User: The target is a bacterial DUF985 domain-containing protein: MASDGRGNLQGMTAEQVIDALGLEYLDGEGCWIRLLWRTEHANAIYALLTPNDFSAMHRLVEDEAWTFVAGAAAEIVVLHNDGTHDVVHLGSDPSAGQVAHHRIPAHTWQGTVPLGEWTLVTCVLAPPFSGFELADAATDFSQWPDAESAIKRRMR

The starting design is an 81-residue minibinder: GYTAEETEDIARETALELAAEYGFSADDMRLASKASMKDEDIDARYYFVVYSFSKGDRSLMITIQIVAKGDDLTIKAQIEQ

The two are predicted to dock like this:
């Protein structure tokens, strides 16, 4: 009730959040983004994920920090270069094992899906975004046999 | 202004010119990704187009960054072998 008068996102649909925040679709990877700021050293974006427009498996040359803002929790998969992987639940409920923040190291395959209707985050990259490597049918993920299902959920 | 298709054409030509210096041709090229984002602080749009080149066991990755501010384009390239 009280938060509705302060621009509360809680009751909005994904489409309403996209319109309210001026988000644009990020071709290839997916999700909906808006650049918040960019300097010589780093940049920040809003990113909104939906079940249809999730963050597909991709790899950056930059470090990326994900911070939960609103909506449902999200599930990040990180494929480490030693053949291990992590599944991270990004959200607001630490009693459910959720963390509000997670950093993904440079040169690391990653993909994120929402666990509900939508998830809004900020992402900070350092150095600033310079493009990404998108996974496709030719990408060899055989180094991570235990992550096969998680990878498939994050493919386009 | 410029359309996304026009910036992609510019990026492709720029990447091919650079790749030729490393012995790669259009037959070796694959579009790896593209992205676009508006920077409202400077009233400009960034376009990032990433090309992967493969020939045998050699590879090359070229990123073309185009910043469009009205009719003004700034083009930067980054090459990784």
């Amino acid at each position: 009730m009280a938060s509705d008068g302060r621009g509360n996102l809680q009751g909005m649909t994904a489409e309403q959040v996209i319109d309210a925040l001026g988000l644009e679709y990020l071709d290839g990877e997916g999700c909906w983004i808006r650049l918040l700021w960019r300097t010589e050293h780093a940049n920040a974006i809003y990113a909104l994920l939906t079940p249809n427009d999730f963050s597909a498996m991709h790899r950056l040359v930059e470090d990326e920090a994900w911070t939960f803002v609103a909506g449902a929790a999200a599930e990040i998969v990180v494929l480490h270069n030693d053949g291990t992987h992590d599944v991270v639940h990004l959200g607001s409920d630490p009693s459910a094992g959720q963390v509000a923040h997670h950093r993904i190291p440079a040169h690391t395959w990653q993909g994120t899906v929402p666990l509900g209707e939508w998830t809004l985050v900020t992402c900070v990259l350092a150095p600033p975004f310079s493009g990404f490597e998108l996974a496709d049918a030719a990408t060899d993920f055989s180094q991570w046999p235990d992550a096969e299902s998680a990878i498939k959920r994050r493919m386009r | 202004g410029y359309t996304a298709e026009e910036t992609e054409d510019i990026a492709r030509e720029t990447a091919l010119e650079l790749a030729a210096e490393y012995g790669f041709s259009a037959d070796d090229m694959r579009l790896a990704s593209k992205a676009s984002m508006k920077d409202e602080d400077i009233d400009a749009r960034y376009y990032f187009v990433v090309y992967s080149f493969s020939k045998g066991d050699r590879s090359l990755m070229i990123t073309i960054q185009i910043v469009a501010k009205g009719d003004d384009l700034t083009i930067k390239a980054q090459i990784e072998q």

Where do they meet?

Reply: The binder's strands lie across the target's hydrophobic Ile33, Leu35 and loop residues Phe129 to Phe132, with charged Glu24 and Arg38 nearby. Every structure and binding outcome here is computed, not measured.

User: The first trial makes D39V and E40D. Binder Asp39 rests on target Leu35, and Glu40 grazes target Arg34. What happens?

Reply: The pair is predicted to impair binding severely. Val39 still meets Leu35, while the shorter Asp40 has no stable partner. These small differences don't explain the drop.

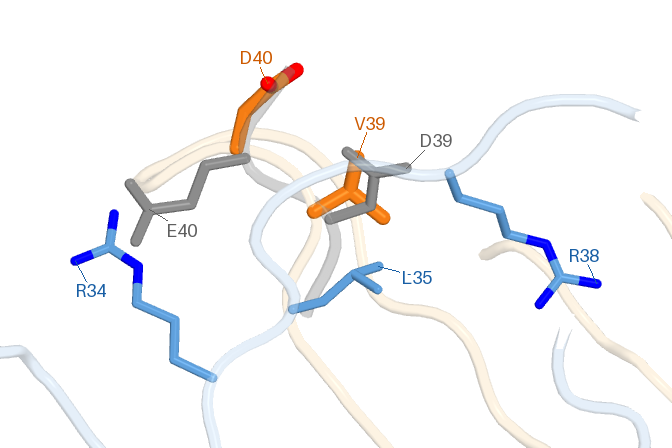
D39V and E40D near target Arg34, Leu35 and Arg38, with old side chains gray, new ones orange and target residues blue. Throughout, dashed lines are the polar contacts of just the one model drawn; the text goes by what most predictions agree on, which may be fewer bonds.

User: What about K34Y with R45V? Binder Lys34 brushes target Asp27 and Phe132, and Arg45 forms a salt bridge with target Glu24.

Reply: This is expected to hurt. Tyr34 stays peripheral and Val45 loses the bridge. Binder Lys38 pairs with Glu24 instead, apparently without making up for it, and binder Gln65 loses its hydrogen bond to target Arg38.

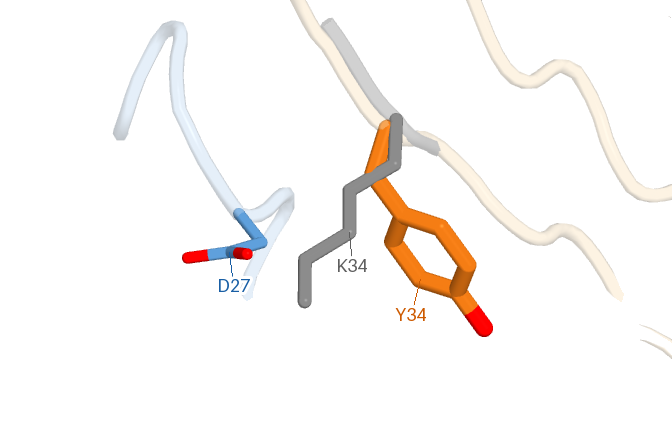
K34Y beside target Asp27.

User: And R45M with Y46F? Besides that bridge, this involves binder Tyr46, which lies against target Leu35 and Arg38.

Reply: The combination is predicted to be deleterious. Met45 makes no lasting contact, and Phe46 keeps only Arg38. Losing the charge that complements Glu24 is again a plausible cause.

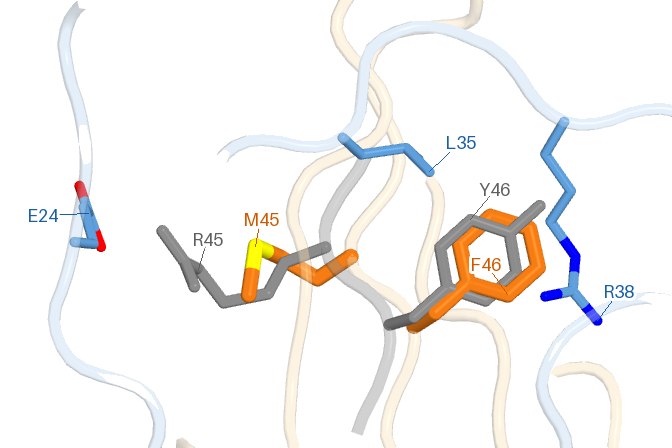
Y46F and R45M with target Glu24, Leu35 and Arg38.

User: Next come A32W and M37W. Binder Ala32 skims target Leu134, while Met37 nestles among target Ile33, Leu35 and Phe129.

Reply: They are expected to hurt badly, and no reliable binding arrangement emerges. A rigid tryptophan may not fit where flexible methionine does, though either swap could be responsible.

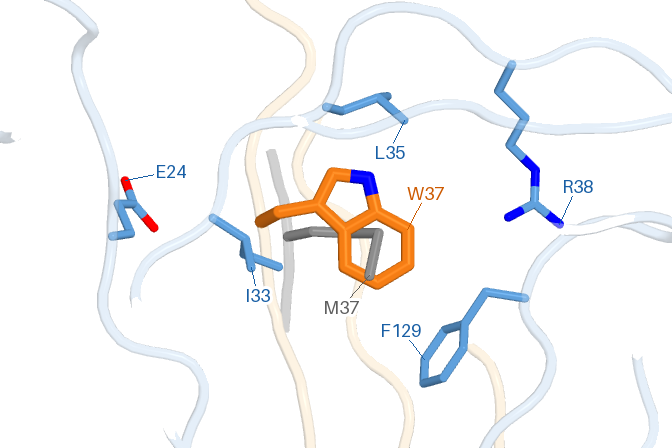
M37W with target Glu24, Ile33, Leu35, Arg38 and Phe129.

User: How do K34N and M61Y fare? Binder Lys34 has its faint contacts, and Met61 leans on target Glu133.

Reply: They are predicted to impair binding greatly. The binder's placement becomes uncertain, leaving no trustworthy contacts to explain why.

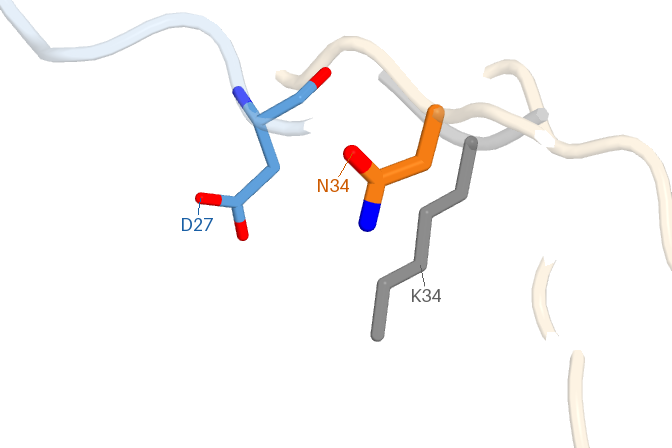
K34N near target Asp27.

User: Suppose we take Y46D and F48Y. Binder Tyr46 covers target Leu35 and Arg38, and Phe48 covers target Phe129 and Ser130.

Reply: That is predicted to be strongly deleterious. Asp46 forms a salt bridge with target Arg38, and Tyr48 hydrogen-bonds to it while keeping the loop contacts and adding Gly131. But the Leu35 contact at position 46 and binder Gln65's hydrogen bond vanish. The new polar pairs may not repay the cost of shedding water.

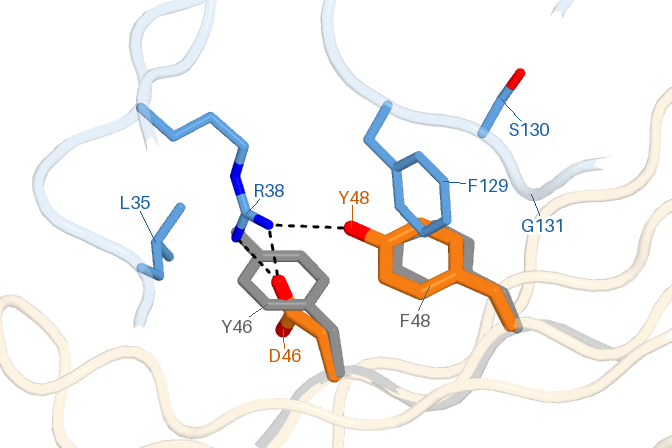
F48Y and Y46D with target Leu35, Arg38, Phe129, Ser130 and Gly131.

User: What of Q65F and E80A? Binder Gln65 hydrogen-bonds to target Arg38, and Glu80 only just reaches target Val61.

Reply: Expect them to hurt considerably. Phe65 lies against Arg38, Ala80 loses touch, and the binder shifts toward target Leu26 and Asp27. Binder Ala35 and Met37 leave target Phe129, which probably weakens the hydrophobic center.

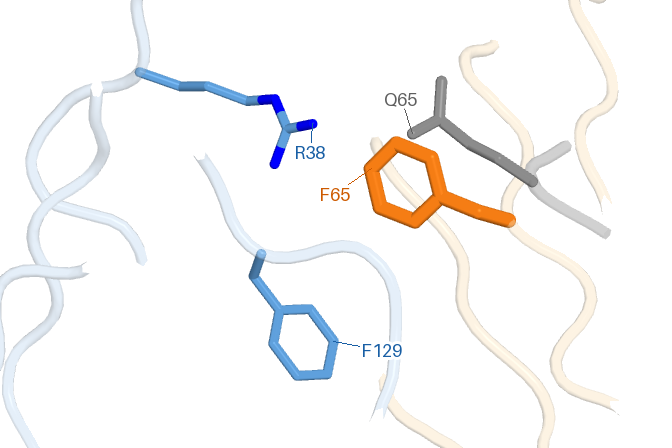
Q65F with target Arg38 and Phe129.

User: Another trial pairs K38E with Q65M. Binder Lys38 lightly contacts target Glu24 and Leu35, and Gln65 has that hydrogen bond.

Reply: It is predicted to impair binding sharply, with no dependable docking. Glutamate may repel Glu24, and methionine cannot reproduce glutamine's bond.

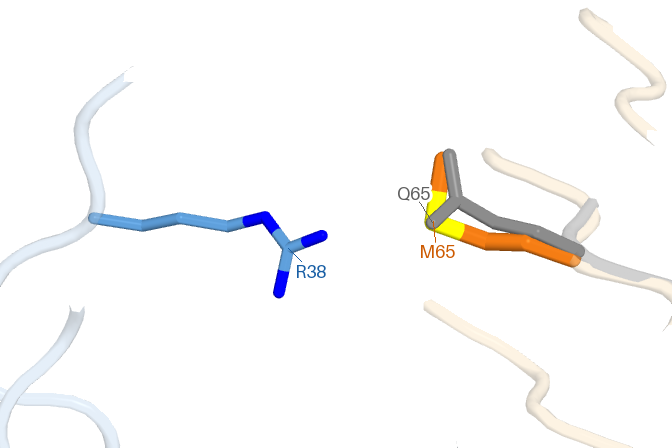
Q65M near target Arg38, with the variant laid onto the earlier design's pose.

User: And S33A with K38Y? Binder Ser33 touches target Phe132 and hydrogen-bonds to its backbone, while Lys38 sits near target Glu24.

Reply: These are expected to hurt a great deal, and the complex cannot be placed with confidence. Alanine lacks serine's hydroxyl, but the two swaps' effects can't be separated.

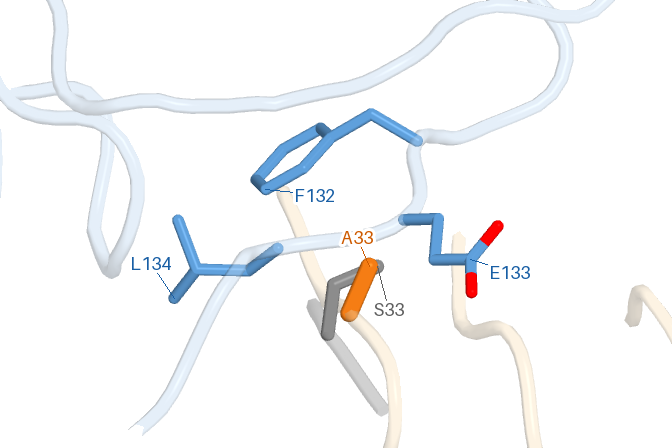
S33A near target Phe132, Glu133 and Leu134, with the variant laid onto the earlier design's pose.

User: What about A32M and D39T, where binder Ala32 skims target Leu134 and Asp39 meets target Leu35?

Reply: The pair is predicted to be highly deleterious. Met32 reaches target Glu133 and Thr39 retains Leu35, so the contacts offer no clear reason.

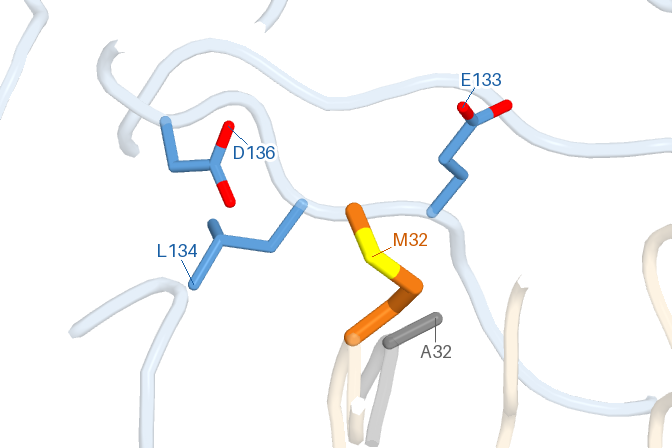
A32M with target Glu133, Leu134 and Asp136.

User: Now A35L and M61L. Binder Ala35 sits on target Phe129, and Met61 on target Glu133.

Reply: They are predicted to impair binding heavily. Leu35 of the binder adds target Leu26, but Leu61 hardly reaches Glu133. Crowding at 35 or lost reach at 61 could be the cause.

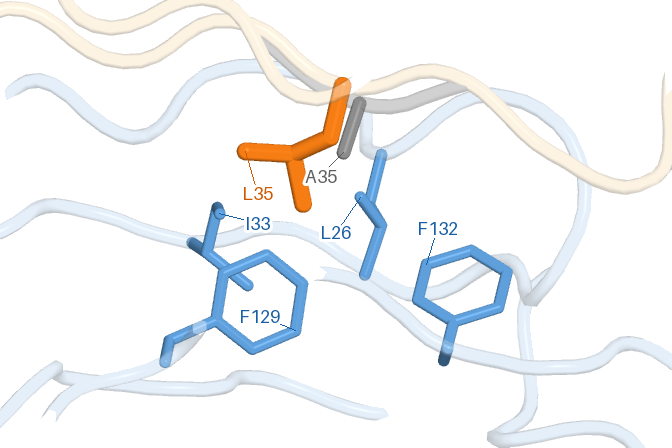
A35L with target Leu26, Ile33, Phe129 and Phe132.

User: How about S33G and K38R? Binder Ser33 bonds to target Phe132's backbone, and Lys38 grazes target Glu24 and Leu35.

Reply: This is predicted to improve binding, and both swaps enter the current lead. Gly33 scarcely contacts Phe132, while binder Arg38 makes a backbone hydrogen bond to Glu24. Binder Ala32, Ala35 and Phe48 gain contacts with target Glu133, Phe132 and Arg38 respectively, although binder Arg30 loses its salt bridge to target Asp136. Glycine may let the strand settle closer, but neither swap is tested alone.

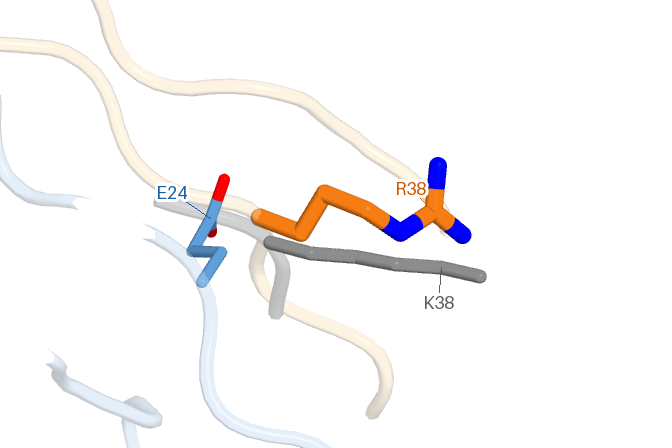
K38R beside target Glu24.

User: From that lead, what do D41S and R45I do? Binder Asp41 brushes target Leu36, and Arg45 bridges to target Glu24.

Reply: They are expected to hurt substantially. Neither new residue holds a contact. Binder Arg38's backbone bond also goes, as do binder Ala35's contact with target Phe132 and Phe48's with target Gly131. The bridge may help hold the strands in position.

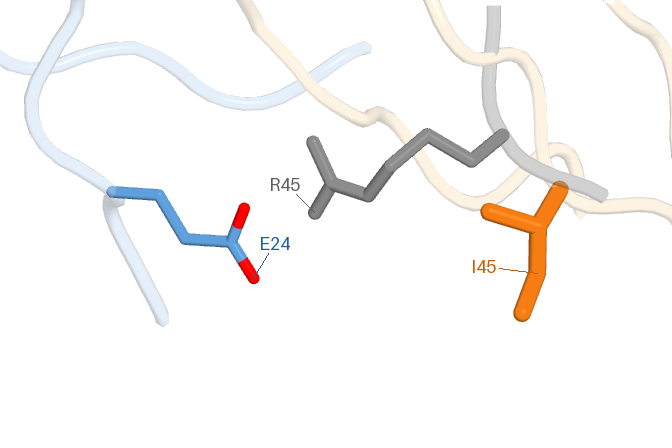
R45I near target Glu24.

User: And K34H with M61Q? Binder Lys34 skirts target Asp27 and Phe132, and Met61 rests on target Glu133.

Reply: The result is predicted to be markedly deleterious. His34 hydrogen-bonds to Asp27 and binder Tyr46 regains target Leu35, but Gln61 lets go of Glu133. The same three neighboring interactions disappear as in the previous trial, which may outweigh the gains.

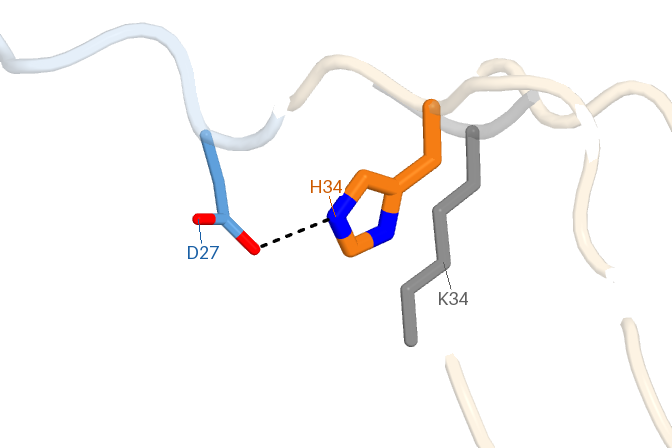
K34H beside target Asp27.

User: Consider D39S and Q78Y. Binder Asp39 meets target Leu35, and Gln78 lightly touches target Ser130.

Reply: These are predicted to impair binding greatly. Tyr78 settles on Ser130 and binder Arg30 regains target Asp136, but Ser39 almost loses Leu35. Since valine and threonine keep that contact in variants that also fare poorly, something more specific to aspartate may matter.

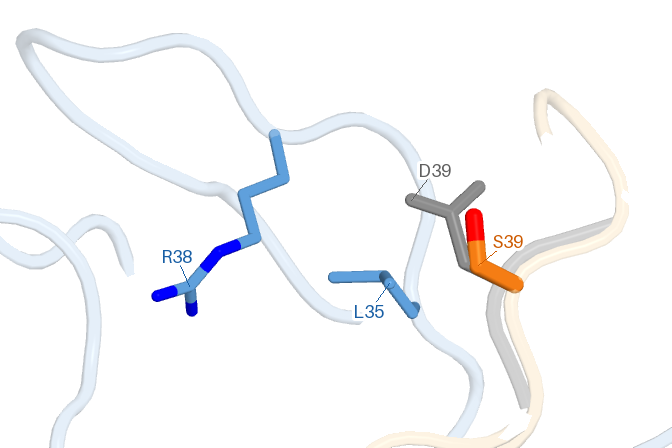
D39S with target Leu35 and Arg38.

User: What about R38Y and Y46R? Binder Arg38 has its backbone bond to target Glu24, and Tyr46 lies against and hydrogen-bonds to target Arg38.

Reply: They are expected to help, and both join the current lead. Tyr38 keeps the backbone bond. Arg46 lies against target Arg38 despite their like charges, and binder Gln65 loses its bond there. Arginines can stack their flat ends, but the contacts don't clearly explain the gain. Tyr38's acceptability here also casts suspicion on S33A in their earlier pairing, though the background differs.

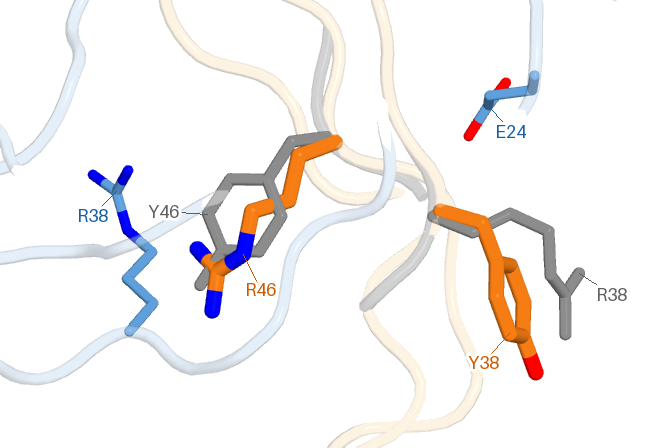
R38Y and Y46R with target Glu24 and Arg38.

User: Then A35H and Y38E? Binder Ala35 touches target Phe129 and Phe132, and Tyr38 has the backbone bond to target Glu24.

Reply: This is predicted to be severely deleterious. His35 keeps both phenylalanines, adds target Leu26 and hydrogen-bonds to target Asp27's backbone. Glu38 retains the backbone bond, but binder Met61 leaves target Glu133. Bulk at 35 or negative charge near Glu24 may be at fault.

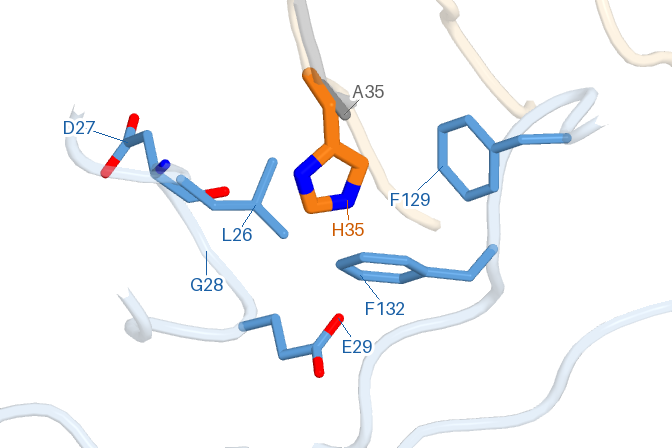
A35H with target Leu26, Asp27, Gly28, Glu29, Phe129 and Phe132.

User: What happens with Y38R and E40D? Binder Tyr38 bonds to target Glu24, and Glu40 now forms a salt bridge with target Arg34.

Reply: The pair is predicted to be neutral, so the current lead stays. Binder Arg38 preserves the backbone bond, while Asp40 only grazes Arg34. That bridge seems dispensable, which points toward D39V in the first trial, albeit on a different background.

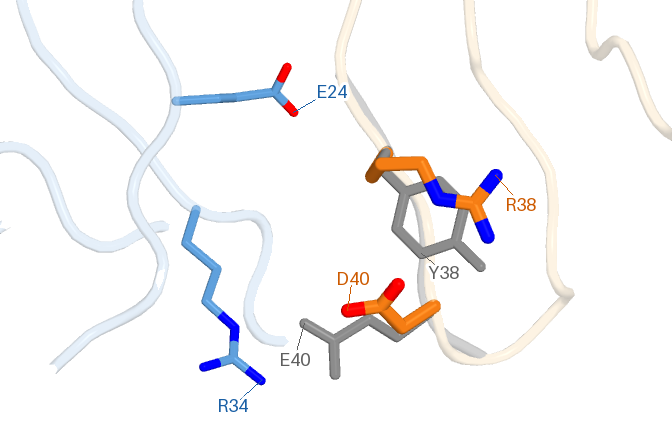
Y38R and E40D with target Glu24 and Arg34.

User: And D39K with Q78S? Binder Asp39 rests on target Leu35, and Gln78 brushes target Ser130.

Reply: They are expected to hurt badly. Neither replacement holds a contact, and the binder docks differently. Reversing the charge near target Arg34 and Arg38 may contribute.

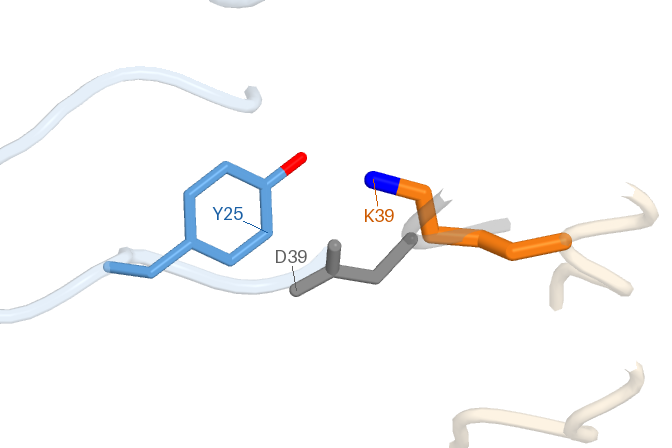
D39K near target Tyr25, with the old binder laid onto the new pose.

User: Which design comes out best overall?

Reply: The one carrying S33G, K38Y and Y46R relative to the start. It is predicted to bind far better, with a confidently modelled interface: GYTAEETEDIARETALELAAEYGFSADDMRLAGKASMYDEDIDARRYFVVYSFSKGDRSLMITIQIVAKGDDLTIKAQIEQ

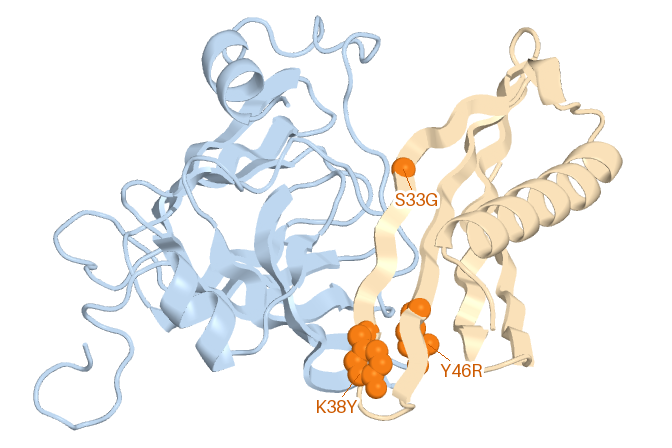
The whole final complex, with the target pale blue, the binder pale orange and side chains that differ from the start as orange spheres.

User: So what does this target want from a binder?

Reply: The predictions favor a hydrophobic center, with binder Met37 against target Ile33, Leu35 and Phe129, and binder Phe48 and Val50 over the target loop from Phe129 to Phe132. Along that loop they favor small binder residues, Ala32, Gly33 and Ala35, with flexible Met61 reaching target Glu133.

Around the center, they favor binder Arg45 pairing with target Glu24, Asp39 beside target Leu35, and Arg46 against target Arg38. Binder position 38 accepts tyrosine or arginine, both keeping the backbone bond to Glu24.

They disfavor enlarging binder positions 32, 35 or 37, placing acids at 38 or 46, and replacing Asp39, Arg45 or Met61. Because all swaps come in pairs, these single-position preferences are inferences, and an added hydrogen bond or salt bridge alone is no sign of better predicted binding.